A flat protein surface that mixes aromatic and aliphatic side chains with polar groups and exposed backbone poses a double problem: a binder must cover the nonpolar area while leaving the polar groups with partners. The site considered here is of this mixed chemistry, formed by strands and loops of a right-handed beta helix domain-containing protein from Trypanosomatidae. Every structure and binding outcome described below is predicted by computation, and none is measured.

The target sequence is: MASRIIVVGNQSGADAPTLTAALACAAPGDTVVVSPGVYEETVHLGVDVTVMSASPADDEAEEGSSGEVVRATVRGPIVVSANARLENMEVHGMVSVRKGHATLERCEIHHGTDGVRAYAGTTVEVRSCRIHDCAAGGDGVYFMSGAAGVVSDTDVYDCRVHGVHVRGSSVALQGNRIRDCTFGIYYEMSASGSCEGNTVEHARRFGIVVADASSPSVTRNSVRECGLLCLYVSSGGTGFCSQNTFDGSVHILSNCPIQLSGNRISGMADVDPADVGEIAAI

The starting design, a 70-residue minibinder, is: MSVRFFNASKLSKEEYLEKLENFDLSSSESFIVLLSIADLKGIKFPESEVFSNDDKIRELVQKAIDVAKQ

Computed backbone of the complex, before any changes:
């Protein structure tokens, strides 16, 4: 079926006044284009659609390139239960993905319980987003047990607890900037995946945590200005940690078989030689 | 010359009790000692929940002191 464009807004020519009304009429493959404005609703993405702000970008990139100037804002939660895309939107609330594959691109998501929460069995991709000021749950991006996904080229900041939380799940984290959270990137409950080329700054406690037999590949990250530890490995944390710069202290508990190679550490390194391979001369 | 290697598991009972009794919430070394002793003594706790709450950190410190004195 050829995709349709459904226009949301209060202006002449709009197809629906709200996202909820537009989505009630949408079919798989449709695009919902949301006019600038504030939409106070709970949005249910239960059909395979793309939802995006109206954007003059291709013809007026210089005038309307800022999301703050021409974006549509949803004030309320977005619940995804389909293979859906959200593009160039502001969300004052949490995006929860309960079923399907969600792609969030060029969005600003803030002041929700968490920013993005991926439930078991889902796949979530977060690309070129800004996610911040998440306080009640406190996670910027939370991948629950059995979820999977990618977070790339995304700024995560000012979240009360974790910037990115990977619990019993497998996630690729690429080129992100995570700052001003209590913990930057937190792996637990046999989590895995790759963590490559990220910057973690000003974590109030720990920059990167690898716990509960989690086994990430942590490579070429820059972790600095953490309040206590840049890296903390506990409870059988394992995997591989290579070519990172930890401008601060590192602590690896006993019986954590994580392998370290070529890391630069500028603070205190408390490691038990029995538990890990050699820390490269730094 | 910026890296200092430290092995908290080799501290004597007297040494780690002194460090725990002078625990500093802003000190990486205090946390390294706390975390090492909790591990050595088998003290289990929900790490993310505890380390995001100063009062729970203080409770963990006291528990570590109590266990270490046994």

Residues numbered up to 70 are the binder's, and all those with higher numbers are the target's. The binder's N-terminal loop pairs with the target backbone at G267 and A269, helix 2 lies across L228, L229, Y232 and H251, and helix 3 meets F183, Y186 and F206. Each variant is made from, and compared with, the baseline, the best design up to that point.

The first variant, I32Y+L35Y, alters helix 2, where I32 rests against L229, H251, M268 and D270, and L35 against Y232 and H251. It underperforms in silico. The model finds no reliable placement for the binder, perhaps because this face lacks room for two large rings, although either edit could be responsible.

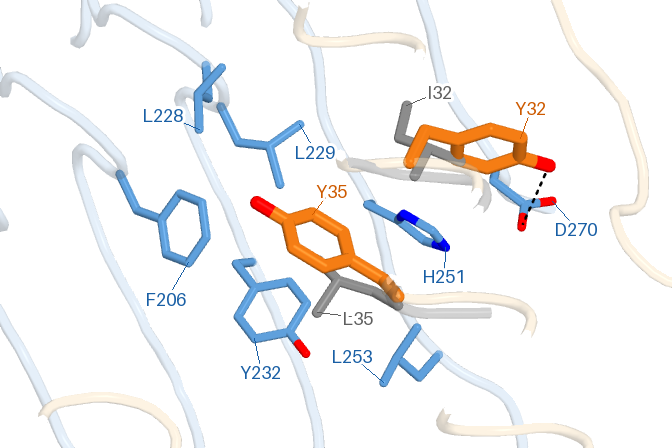
I32Y+L35Y near target L229, Y232 and H251, with old side chains in gray, new ones in orange and target residues in blue. Throughout, dashed lines are the polar contacts of just the one model drawn; the text goes by what most predictions agree on, which may be fewer bonds.

E29I replaces a helix 2 glutamate that lies against M268. The variant is about as likely to bind as the baseline, by the model. I29 touches D270 and V271 instead, while I32 loses M268, suggesting an even exchange of contacts.

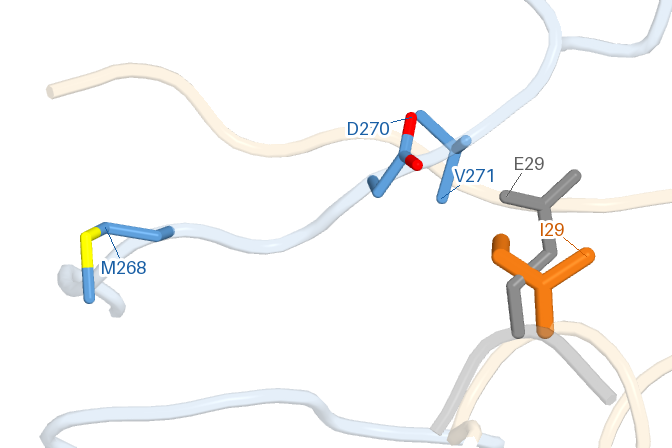
E29I with target M268, D270 and V271.

In R4K+S36K, the edits fall on R4, whose backbone hydrogen-bonds to G267 and A269, and S36, which hydrogen-bonds to H251. In silico performance is essentially unchanged. K36 forms a salt bridge with D270, but K4 only grazes G267 and M268, so the new ion pair may merely offset the weakened backbone pairing.

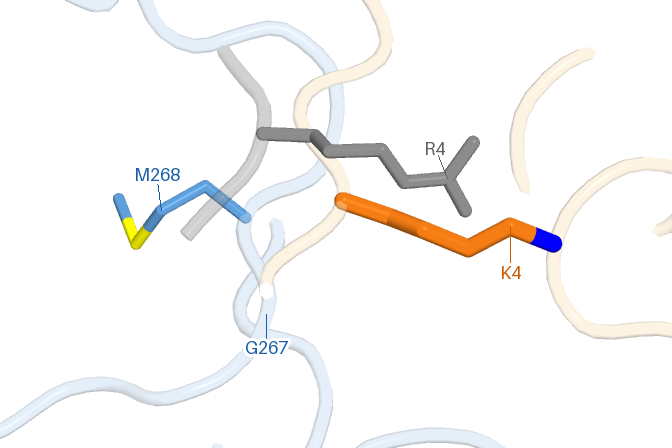
R4K beside target G267 and M268.

S2Q lengthens a loop residue that only brushes S266 and G267. The model sees no real difference. Q2 stays at the fringe of S266, which M1 now contacts, and the position probably contributes little.

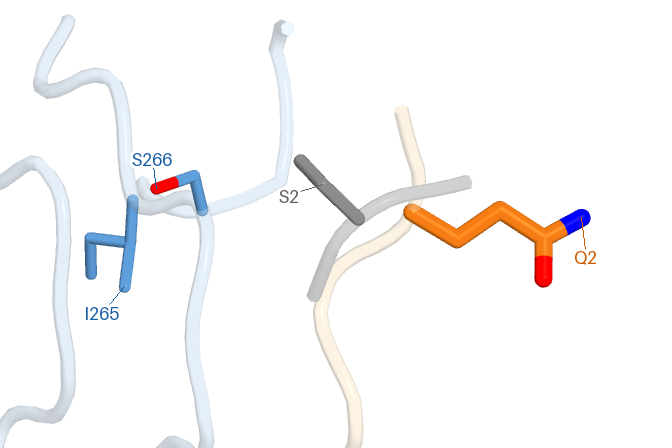
S2Q near target I265 and S266.

F51L edits helix 3, where F51 packs against F183 and F206 and its backbone hydrogen-bonds to R205. This variant is far more likely to bind, by the model, and becomes the baseline. L51 keeps the same partners, S52 now reaches F183 and F5 reaches I279, though D39 loses its hydrogen bond to S254. A smaller side chain that remains nonpolar may let the helix settle better against the target's aromatic rings.

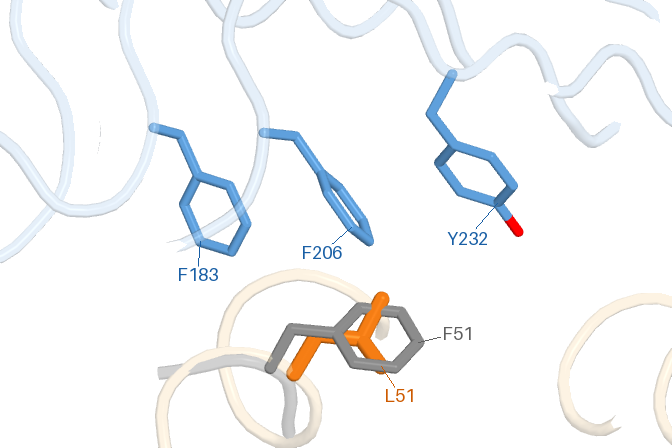
F51L among target F183, F206 and Y232.

S36T+D39H returns to helix 2, where S36 hydrogen-bonds to H251 and D39 leans on L253. The pair outperforms the baseline in silico and is carried forward with L51. T36 preserves the bond to H251, while H39 stays against L253 and hydrogen-bonds to both the side chain and backbone of S254. An imidazole plausibly suits this spot by offering a flat packing surface along with polar nitrogens, but the contributions of the two edits cannot be separated.

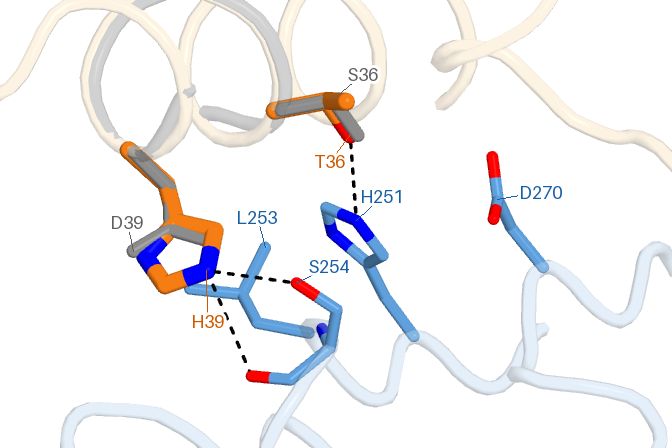
S36T+D39H with target H251, L253 and S254.

F31W enlarges a helix 2 ring that sits on L228. Predicted binding stays level. W31 extends to R205 and F206, but E47 loses its hydrogen bond to Y232, which may cancel the benefit of wider coverage.

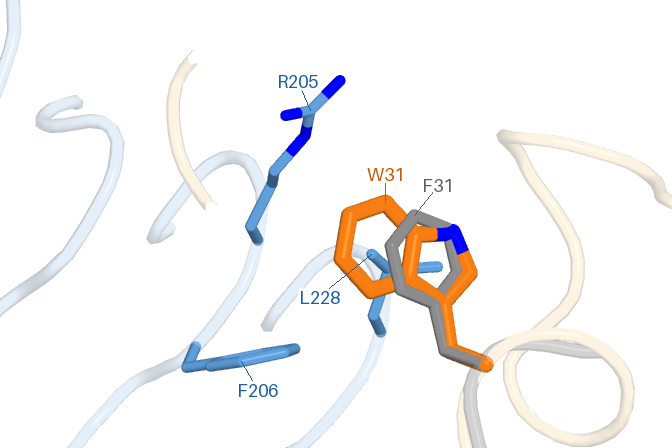
F31W beside target R205, F206 and L228.

F5M changes a loop residue lying on A269 and I279. The variant matches the baseline in silico. M5 makes only glancing contact with A269 and V271, implying that the ring's packing here is dispensable.

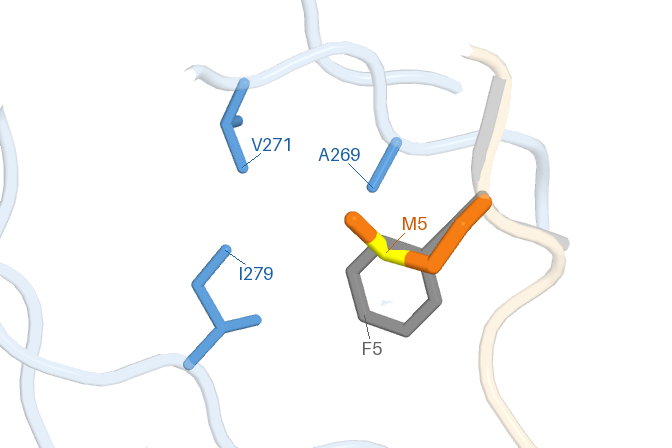
F5M near target A269, V271 and I279.

L51Q puts an amide in place of the leucine that contacts F183, F206 and R205. By the model, binding becomes far less likely. Q51 retains those contacts and adds a hydrogen bond to Y186, while the bonds from H39 to the S254 backbone and from E47 to Y232 disappear. Burying a polar group among aromatic rings probably costs more in lost hydration than the new bond repays.

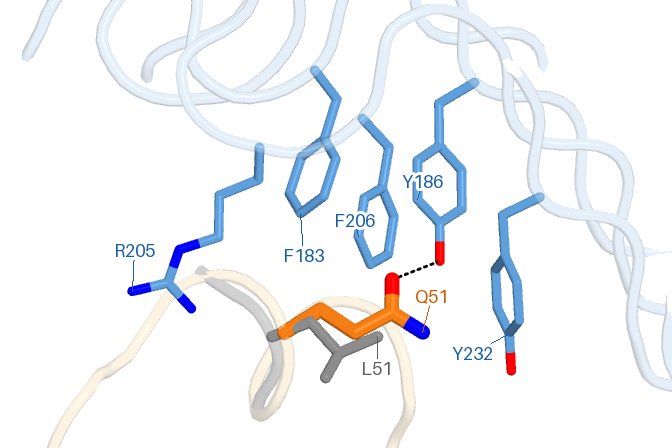
L51Q among target F183, Y186 and F206.

E47K reverses the charge of a helix 3 residue that hydrogen-bonds to Y232 and S234. The variant neither outperforms nor underperforms in silico. K47 gives up those bonds and scarcely reaches Y186, but F45 gains contact with S235, and S48 with H162 and F183. This neighboring packing may compensate.

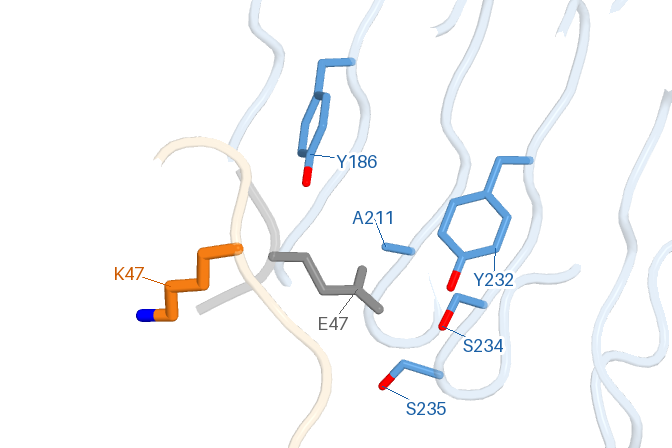
E47K near target Y186, Y232 and S234.

V3Y+R4K alters the N-terminal loop, where V3 touches I265 and A269 and R4 pairs with the backbone of G267 and A269. The modelled likelihood of binding is much the same. Y3 spreads onto S266 and I282, and K4 keeps the backbone pairing this time while touching M268. The added contacts bring no evident gain, perhaps because they lie at the periphery.

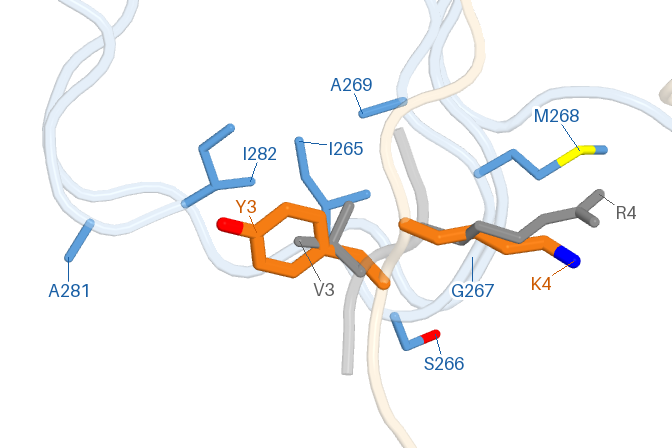
V3Y+R4K along target I265, G267, A269 and I282.

L35F+L51Y introduces rings at L35, which contacts F206 and Y232, and at L51, which lies against F183 and F206. The variant underperforms in silico. F35 adds H251 and Y51 adds Y186 and Y232, yet E47 loses its bond to Y232 and approaches the like-charged D212, and H39 loses the S254 backbone. The extra bulk may displace nearby polar groups, in keeping with the earlier advantage of leucine over phenylalanine at 51, though neither edit is tested alone.

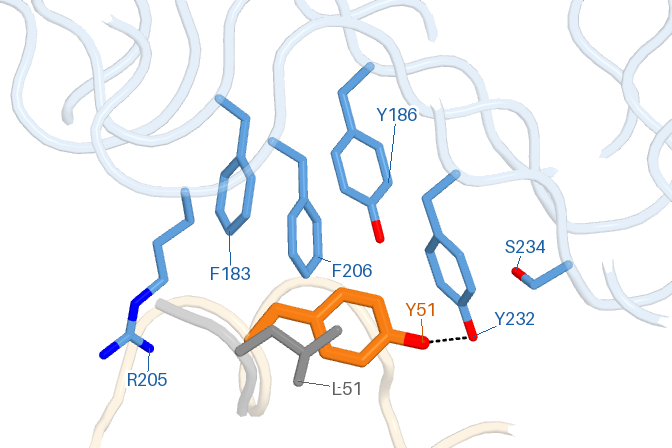
L51Y among target F183, Y186, F206 and Y232.

I32N+L51Q places amides at I32, against L229, H251, M268 and D270, and at L51, against F183 and F206. It is far less likely to bind, by the model. N32 hydrogen-bonds to H251 and D270 but leaves L229 and M268, while Q51 remains among the rings. Because L51Q alone causes a large decline, the effect of I32N is uncertain.

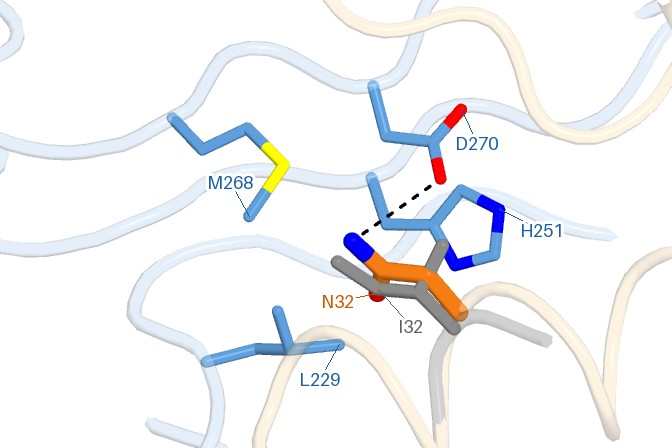
I32N with target L229, H251, M268 and D270.

E47R+D54L removes two carboxylates: E47, bonded to Y232 and S234, and D54 of helix 4, which forms a salt bridge with R205. In silico, the variant underperforms by a wide margin. R47 ends up near the positively charged R167, and L54 hardly meets R205. Since lysine is tolerated at 47, the lost salt bridge is a reasonable suspect, although repulsion particular to the arginine's placement could also matter.

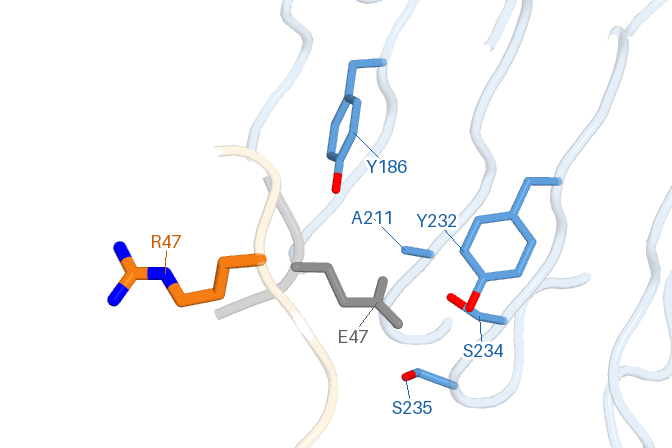
E47R near target Y186, Y232 and S234.

A8G+E47Q combines an edit at A8, whose backbone hydrogen-bonds to D270, with another at E47, the partner of Y232 and S234. The model rates binding as much less likely. Q47 still hydrogen-bonds to S234 and gains Y186, but G8 has no stable contact, and V3, R4 and F5 lose their hold on I265, G267 and A269, respectively. Glycine's flexibility may loosen the whole loop, though a role for E47Q cannot be excluded.

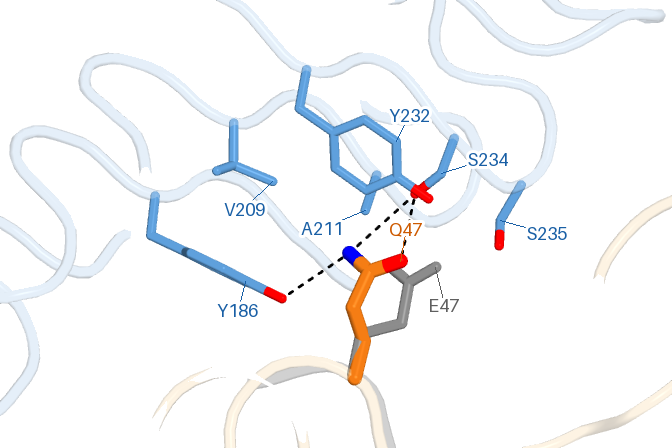
E47Q beside target Y186, Y232 and S234.

S27P+L35M changes S27, a loop residue just within reach of L228, and L35, which rests on F206 and Y232. This variant greatly underperforms in silico. No dependable bound arrangement emerges, so contacts cannot explain the result; proline may distort the approach to helix 2, or methionine may fit less well than leucine.

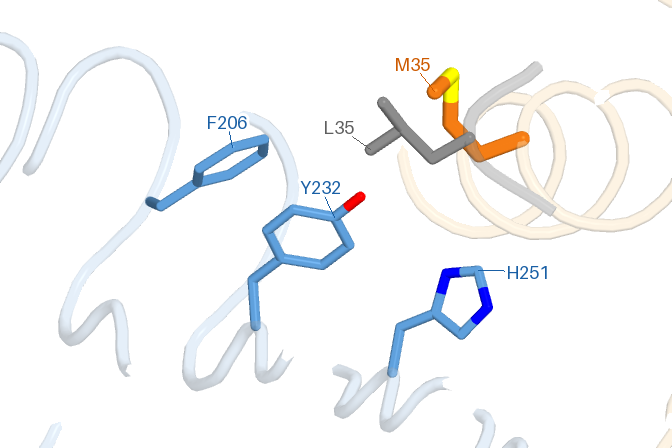
L35M near target F206, Y232 and H251.

The best design overall is therefore S36T+D39H+F51L. It has a confidently predicted interface and is far more likely to bind than the starting design, by the model.

Its sequence is: MSVRFFNASKLSKEEYLEKLENFDLSSSESFIVLLTIAHLKGIKFPESEVLSNDDKIRELVQKAIDVAKQ

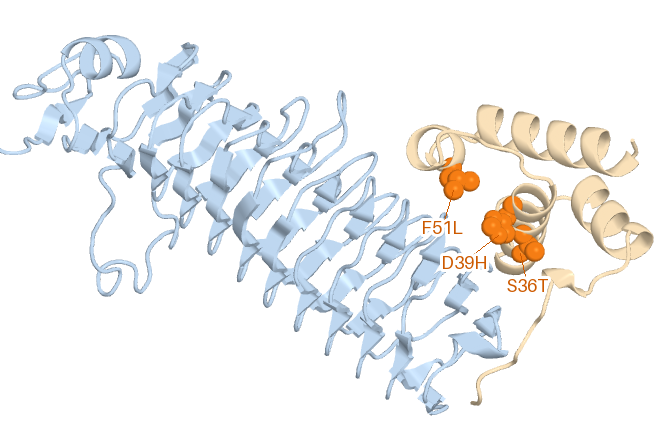
The final complex, with the target in pale blue, the binder in pale orange and side chains that differ from the start as orange spheres.

The predictions favor a binder that meets the target's nonpolar patches with medium-sized aliphatic side chains. The clearest case is position 51, where leucine suits F183 and F206 better than phenylalanine or glutamine. I32, against L229 and M268, and L35, against F206 and Y232, also appear worth keeping, although they are edited only in combinations. Around this core, the predictions favor T36 and H39 together as hydrogen-bonding partners for H251 and S254, an acidic residue at 54 facing R205, and an N-terminal loop that retains A8 and its backbone pairing with the target. Positions 2 to 5, 29 and 31 tolerate the edits tried, and 47 accepts lysine. The main things to avoid are a polar side chain at 51 and paired aromatic replacements in the core, with more tentative cautions against glycine at 8, proline at 27 and removing both carboxylates at 47 and 54.